# Designing a minibinder for a DUF4131 domain-containing protein

The target is a DUF4131 domain-containing protein from Thermodesulfobacteriales.

Target sequence: MKKLSLSILFLVLAAGAFWYMKHHGHKAYTVEEVLSQASALNGQRVCVRGTVRKPFSALVAGYFRLEGASGTSLHVITNGAVPQPETKTTVCGTFREAYRLGALSLPVIIVP

Starting binder: NESEEDYVYELEVDVDGKPVTVPMPAKVLAALKRRGFDNLSEKQLKQIAAKLYKYKKDNDIEEELVYFIFLHALSQ

This is the structural model for those sequences.
Amino acid sequence: MKKLSLSILFLVLAAGAFWYMKHHGHKAYTVEEVLSQASALNGQRVCVRGTVRKPFSALVAGYFRLEGASGTSLHVITNGAVPQPETKTTVCGTFREAYRLGALSLPVIIVP
Amino acid sequence: NESEEDYVYELEVDVDGKPVTVPMPAKVLAALKRRGFDNLSEKQLKQIAAKLYKYKKDNDIEEELVYFIFLHALSQ
């Protein structure tokens, strides 16, 4: 019954890993949660989950929108690397509530 | 604050097999130079311009936003 014993061991290890991650992980914000708390989170490092929209990369410039379930978005600026379009991802970086992009002031996550 | 270079170069590029004239603000060229990209050939500059134009067009994004995102990244 080696296969059954290995299955039990896998389940125990998986349950243990899940428990450890649940108790030692940090929560990622949704896009909507960040925006509802924008002034409090301004200037702070956050992790935000959402769907990647309209990624662009050229030289050292990377950009995409991170879209929440409601359809609202954050702007994400990177140093060149961007995720695949239309995928769900978690992005960590410095949040700015009203980052100036020309004449615009937009909520942005700046990825180091 | 802002550069004194207000003029915009025009580059003739090929985008999806069609010739187009793409603006390239002098501020973008200056930022490229400051970031160490001062040895780009005309062909390389045209490739960057075509990529920015295609991104703007495909995503219906305001041209000024595209350039300011690029300028921010170059300033880092």

Every structure and every effect on binding described here is inferred by computation, not observed in an experiment.

## Helix 3 and its neighbours

The first design is Phe37Tyr+Leu65Asp+Phe68Ser. The binder's Phe37, in a loop, rests against target Leu59 and Val60. On helix 3, its Leu65 touches target Leu101 and Leu104, and its Phe68 touches Leu101 and Gly102.

By the model, this design is more likely to bind than the start, and it becomes the incumbent. Tyr37 keeps Leu59, Asp65 only grazes target Ala103, and Ser68 hydrogen-bonds to the Gly102 backbone. Elsewhere, binder Phe70 gains target Phe56 and binder Leu74 gains Leu59 and Ala61, while binder Arg35 loses Val60 and Lys51 loses Phe56. Helix 3 may be settling differently, but no single edit can take the credit.

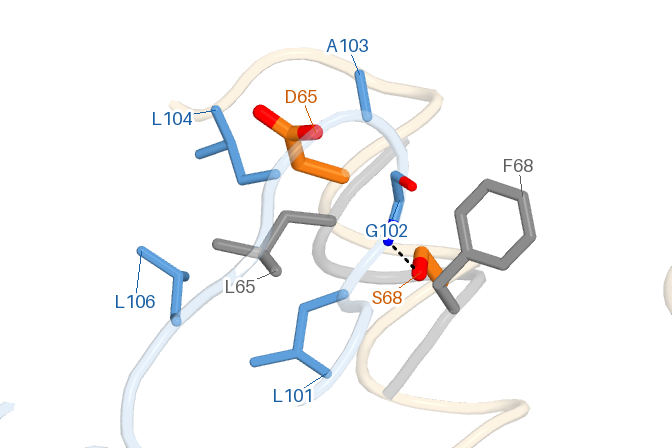
Phe68Ser and Leu65Asp near target Leu101, Gly102, Ala103 and Leu104, with old side chains gray, new ones orange and target residues blue. Dashes in these pictures mark polar contacts in a single prediction; only those that persist from model to model count as bonds in the text.

Next comes Lys51Met+Asp65Glu+Gln76His. Lys51, on helix 2, hydrogen-bonds to the target's Ser57 backbone and touches Ala58, while Asp65 brushes Ala103. The terminal Gln76 lies against target Ile77 and Ile110 and hydrogen-bonds to Tyr99.

The model rates this design less likely to bind, so it is dropped. It cannot be placed reliably on the target. Methionine cannot donate lysine's side-chain hydrogen bond, which is one possible cause, though the other edits may contribute.

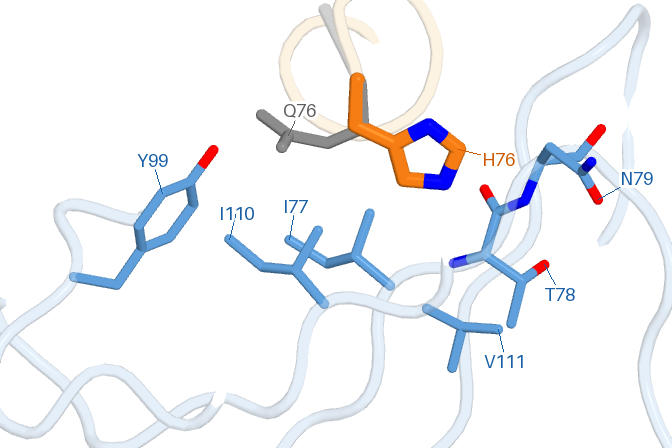
Gln76His among target Ile77, Thr78, Tyr99 and Ile110.

His72Ala changes a helix 3 residue that touches target Tyr99 and Leu101 and hydrogen-bonds to the Arg100 backbone.

Binding becomes more likely in the model, and the edit is kept. Ala72 retains only Leu101. Binder Ser68 also loses its bond to Gly102, and Gln76 loses Tyr99 and Ile110. The contacts do not explain the gain. Perhaps alanine steadies the helix, or spares a polar ring the cost of partial burial.

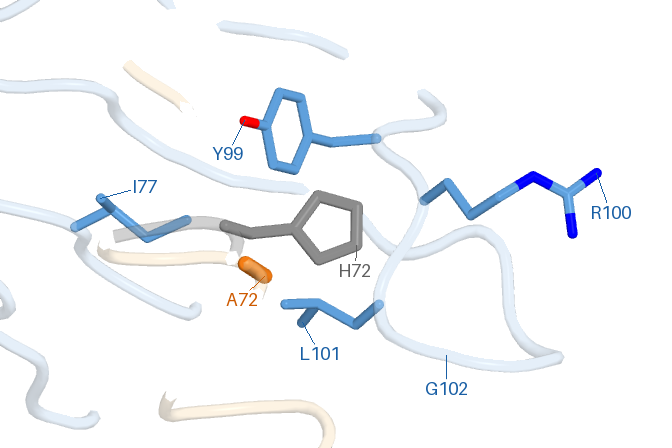
His72Ala beside target Tyr99, Arg100 and Leu101.

In Tyr37His+Leu52Gln+Ser68Leu, the outgoing Tyr37 contacts target Leu59, Leu52 on helix 2 contacts Phe56, and Ser68 just reaches Leu101 and Gly102.

This design is far less likely to bind, by the model, and the incumbent stands. No dependable pose emerges. Putting more polar side chains against Leu59 and Phe56 plausibly spoils the hydrophobic packing, although the added bulk at binder position 68 could also matter.

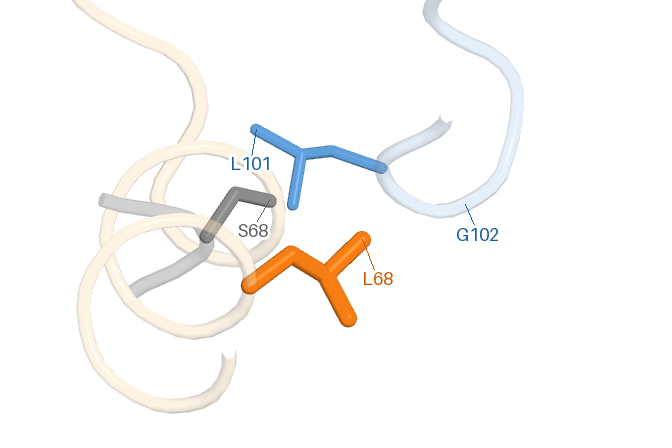
Ser68Leu next to target Leu101 and Gly102.

## The N-terminal loop and helix 2

Glu5Phe falls in the binder's N-terminal loop, where the glutamate has no lasting contact with the target.

The model finds the new design more likely to bind, and it takes over as incumbent. Phe5 makes no lasting contact either, while binder Gln76 regains target Ile110 and Lys51 loses Ala58. The effect is presumably indirect, through the binder's own conformation or charge.

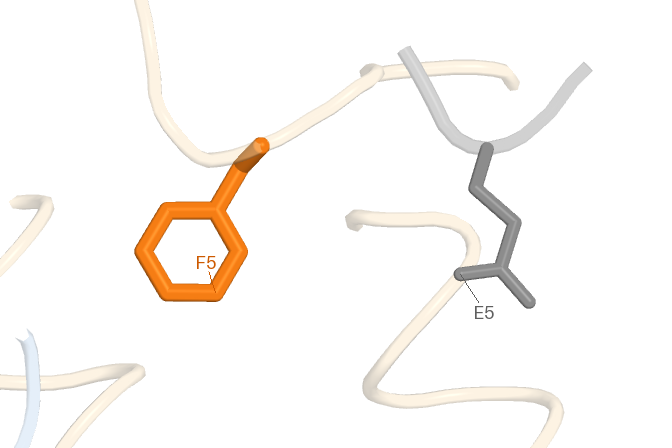
Glu5Phe, with the old binder laid onto the new pose and no target residue near enough to draw.

Asn59Glu alters a helix 2 residue that leans on the target's Lys54.

The result is less likely to bind, according to the model, and is set aside. Glu59 still touches Lys54, and a backbone hydrogen bond appears between them, but there is no salt bridge. The new charge may go uncompensated, though the contacts themselves show no defect.

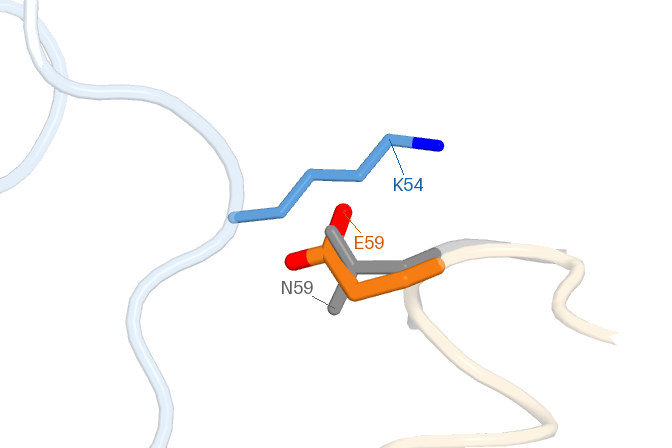
Asn59Glu beside target Lys54.

Glu4Asp shortens an N-terminal side chain that skims target Gly102 and Ala103.

The modelled likelihood of binding is about the same, and Glu4 stays. Asp4 has no persistent target contact, which suggests that the glutamate's light touch is worth little in this incumbent.

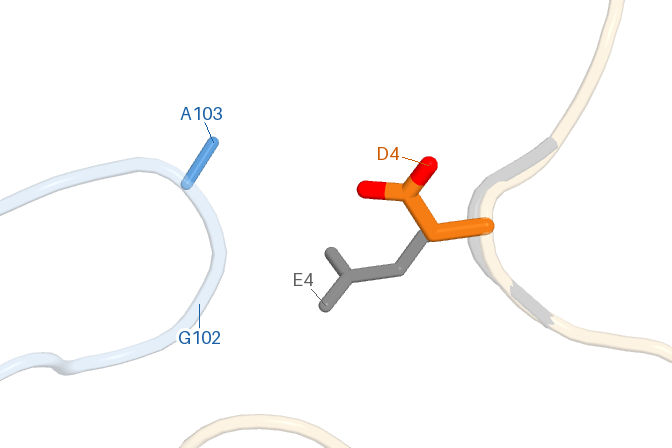
Glu4Asp near target Gly102 and Ala103.

Tyr55Glu replaces a helix 2 ring that lies against target Lys54 and Phe56 and hydrogen-bonds to the Lys54 backbone.

By the model, binding is now much less likely, and the edit is discarded. The binder's position on the target becomes uncertain. Tyrosine can cover both an aromatic ring and the aliphatic stem of a lysine while donating a hydrogen bond. Glutamate probably does none of this well, despite the positive charge nearby.

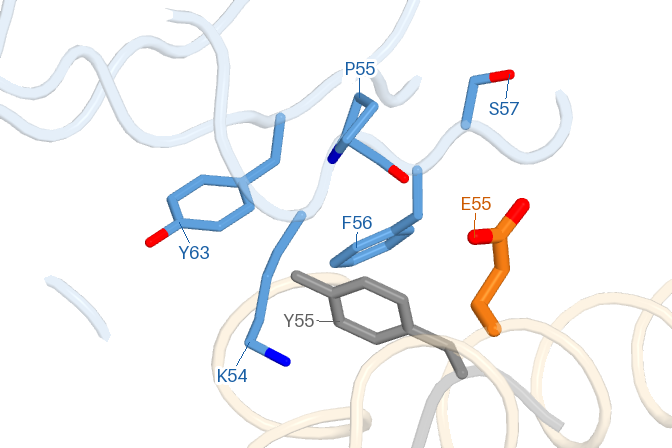
Tyr55Glu with target Lys54, Pro55, Phe56 and Tyr63.

## Around the target's Ala61 and Ile77

Ala73Leu enlarges a helix 3 residue whose methyl group meets the target's Ala61.

The model makes this design far less likely to bind, so Ala73 remains. Leu73 reaches target Phe56, Tyr63 and Ile77 as well as Ala61, but its neighbours let go: binder Ile69 loses Tyr63, Leu74 loses Ala61 and Gln76 loses Ile110. The leucine seems to act as a wedge, propping the helix away from the surface.

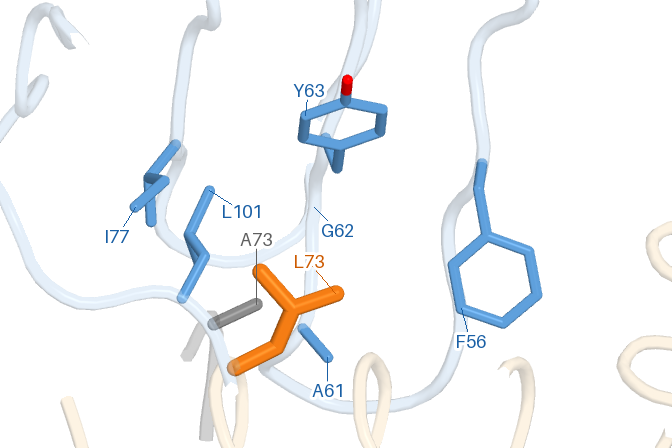
Ala73Leu among target Phe56, Ala61, Tyr63 and Ile77.

Gln76Ile changes the binder's last residue, which sits against target Ile77 and Ile110.

This design is about as likely to bind as the incumbent, by the model, and is not carried forward. Ile76 keeps both partners and adds target Thr78. A chain end is often mobile and partly exposed, which may limit the value of extra hydrophobic surface.

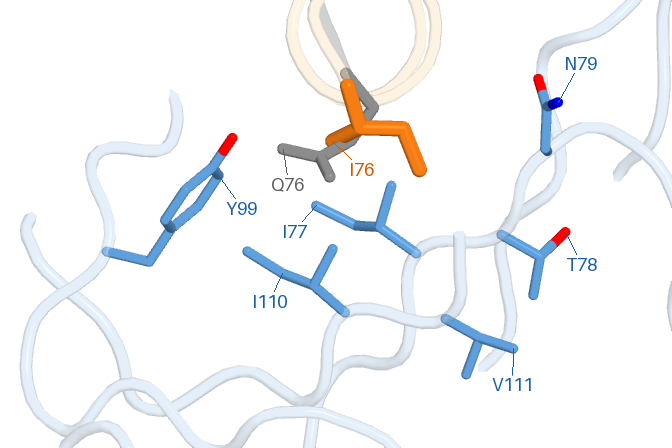
Gln76Ile near target Ile77, Thr78 and Ile110.

## The rim of the interface

Glu2Asn+Asp6Lys+Ile61Met edits binder loop residues that have no stable contact with the target.

Together they give a design the model considers more likely to bind, and all are kept. The new residues also stay clear of the target, so direct contacts offer no explanation. The N-terminus is less acidic, as it was after Glu5Phe, but that change cannot be separated from Ile61Met.

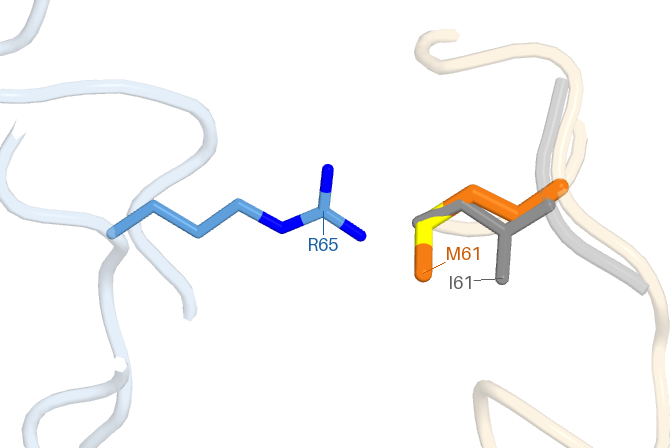
Ile61Met with target Arg65.

Asn59Asp returns to the helix 2 position that touches target Lys54.

The likelihood of binding falls sharply in the model, and the incumbent is unchanged. Yet Asp59 keeps the contact and forms a salt bridge with Lys54, and binder Lys51 picks up target Phe56. Both acids have now done worse than asparagine. Perhaps a carboxylate here costs more in lost hydration than it recovers, or disturbs the binder's own structure.

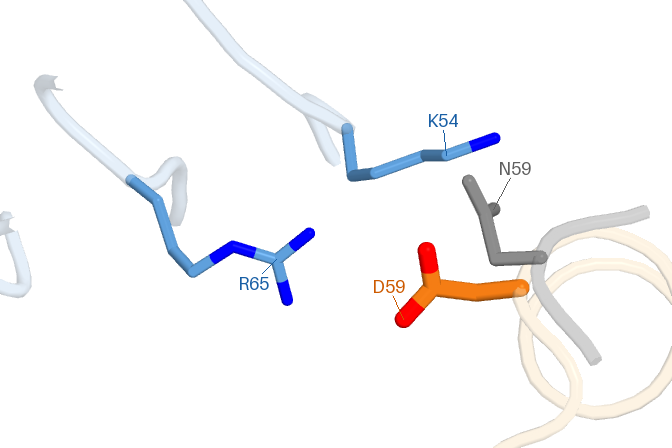
Asn59Asp with target Lys54 and Arg65.

Ala30Glu+Asp38Gly+Asn59Asp combines that edit with changes to helix 1 and a loop. Neither Ala30 nor Asp38 touches the target consistently, while Asn59 rests on its Lys54.

Against the incumbent, the model judges this design less likely to bind, and it too is dropped. Asp59 still touches Lys54 but now forms its salt bridge with target Arg65, and binder Lys51 again gains Phe56. Glu30 and Gly38 remain off the interface. The loss is milder than with Asn59Asp alone, so they may compensate indirectly, but neither salt bridge makes the acid a match for asparagine.

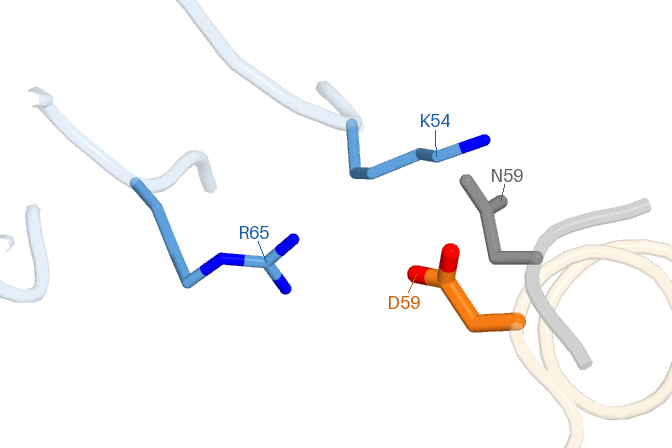
Asn59Asp, here accompanied by Ala30Glu and Asp38Gly, with target Lys54 and Arg65.

Glu4Tyr revisits the N-terminal loop. In the present incumbent, Glu4 touches target Gly102 and hydrogen-bonds to the Ala103 backbone.

With tyrosine the design is more likely to bind, by the model, and it becomes the incumbent. Tyr4 lies over both Gly102 and Ala103 and hydrogen-bonds to the Gly102 backbone. These small residues leave the main chain accessible, which probably suits a flat ring with a hydroxyl better than either acid.

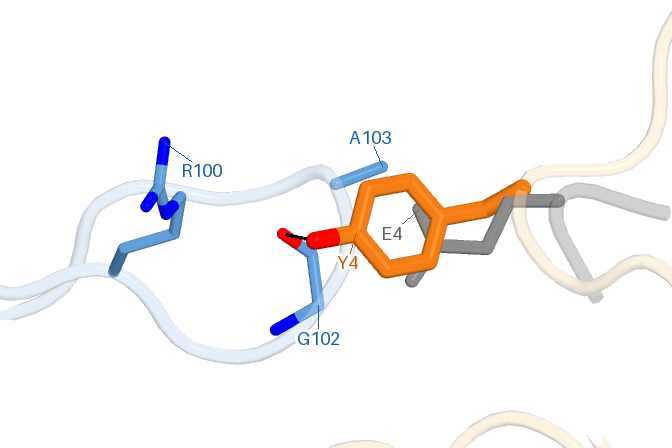
Glu4Tyr beside target Arg100, Gly102 and Ala103.

## The target's Phe56 to Ala61 stretch

Phe70Asp replaces a helix 3 ring that nestles against target Phe56 and Ala61.

The model puts binding as far less likely, and Phe70 is retained. It finds no trustworthy arrangement of the two chains. Aspartate probably removes central hydrophobic packing while forcing a charge against a nonpolar surface.

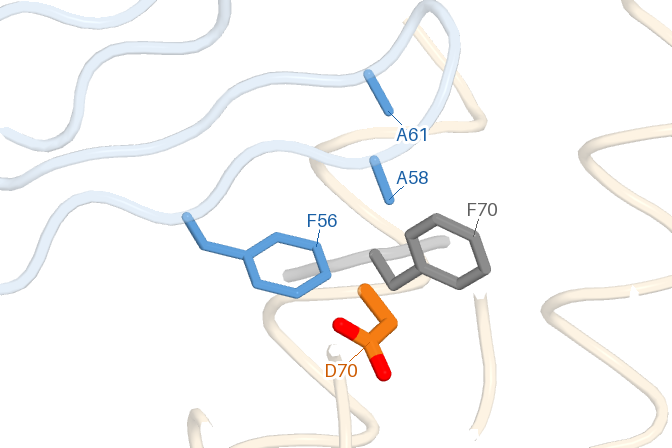
Phe70Asp with target Phe56, Ala58 and Ala61.

Tyr37Val+Ser68Glu+Leu74Lys changes Tyr37, which covers target Leu59 and Val60, and Ser68, which is in faint contact with Leu101 and Gly102. It also replaces Leu74, which meets target Ala61 from helix 3.

This design is much less likely to bind in the model's estimate, and is not kept. Its pose is again unresolved. Valine offers less cover than tyrosine and both new charges would face nonpolar residues, but the blame cannot be divided among them.

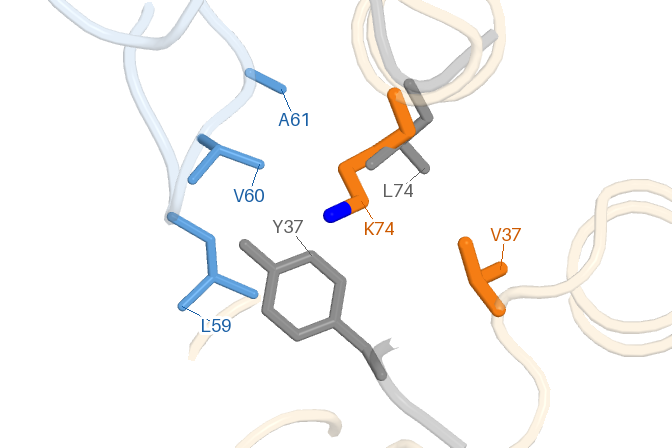
Leu74Lys and Tyr37Val near target Leu59, Val60 and Ala61.

## The resulting complex

The best design overall is the incumbent established by Glu4Tyr. It carries Glu2Asn+Glu4Tyr+Glu5Phe+Asp6Lys+Phe37Tyr+Ile61Met+Leu65Asp+Phe68Ser+His72Ala. By the model, it is far more likely to bind than the start, and its interface is predicted with confidence.

Final binder: NNSYFKYVYELEVDVDGKPVTVPMPAKVLAALKRRGYDNLSEKQLKQIAAKLYKYKKDNDMEEEDVYSIFLAALSQ

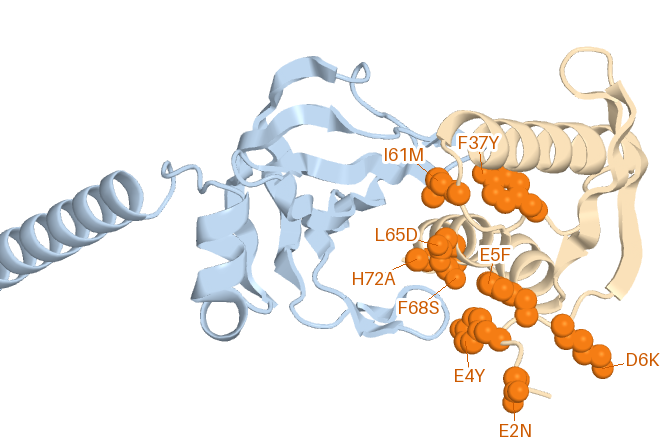
The whole final complex, with the target pale blue, the binder pale orange and side chains that differ from the start as orange spheres.

## What the target wants from a binder

The predictions favor hydrophobic cover over the target's Phe56, Leu59, Val60 and Ala61. Binder Tyr55 and Phe70 both lie against Phe56, and an acid in place of either is very costly. Binder Tyr37, Ile48, Leu52 and Leu74 extend that cover, with Ile69 on target Tyr63, though none of these was tested alone. Binder Lys51 and Tyr55 add hydrogen bonds to the target's backbone.

Along helix 3, the model prefers small side chains in places: alanine over histidine at binder position 72, facing target Leu101, and alanine over leucine at 73, facing Ala61. At the rim, it favors tyrosine at binder position 4, against target Gly102 and Ala103, and neutral asparagine at 59, beside target Lys54. Position 76 accepts glutamine or isoleucine, and a less acidic N-terminal loop may help indirectly.

The predictions argue against bulk at binder position 73, charge on the hydrophobic patch, and acids at position 59, even when they form a salt bridge.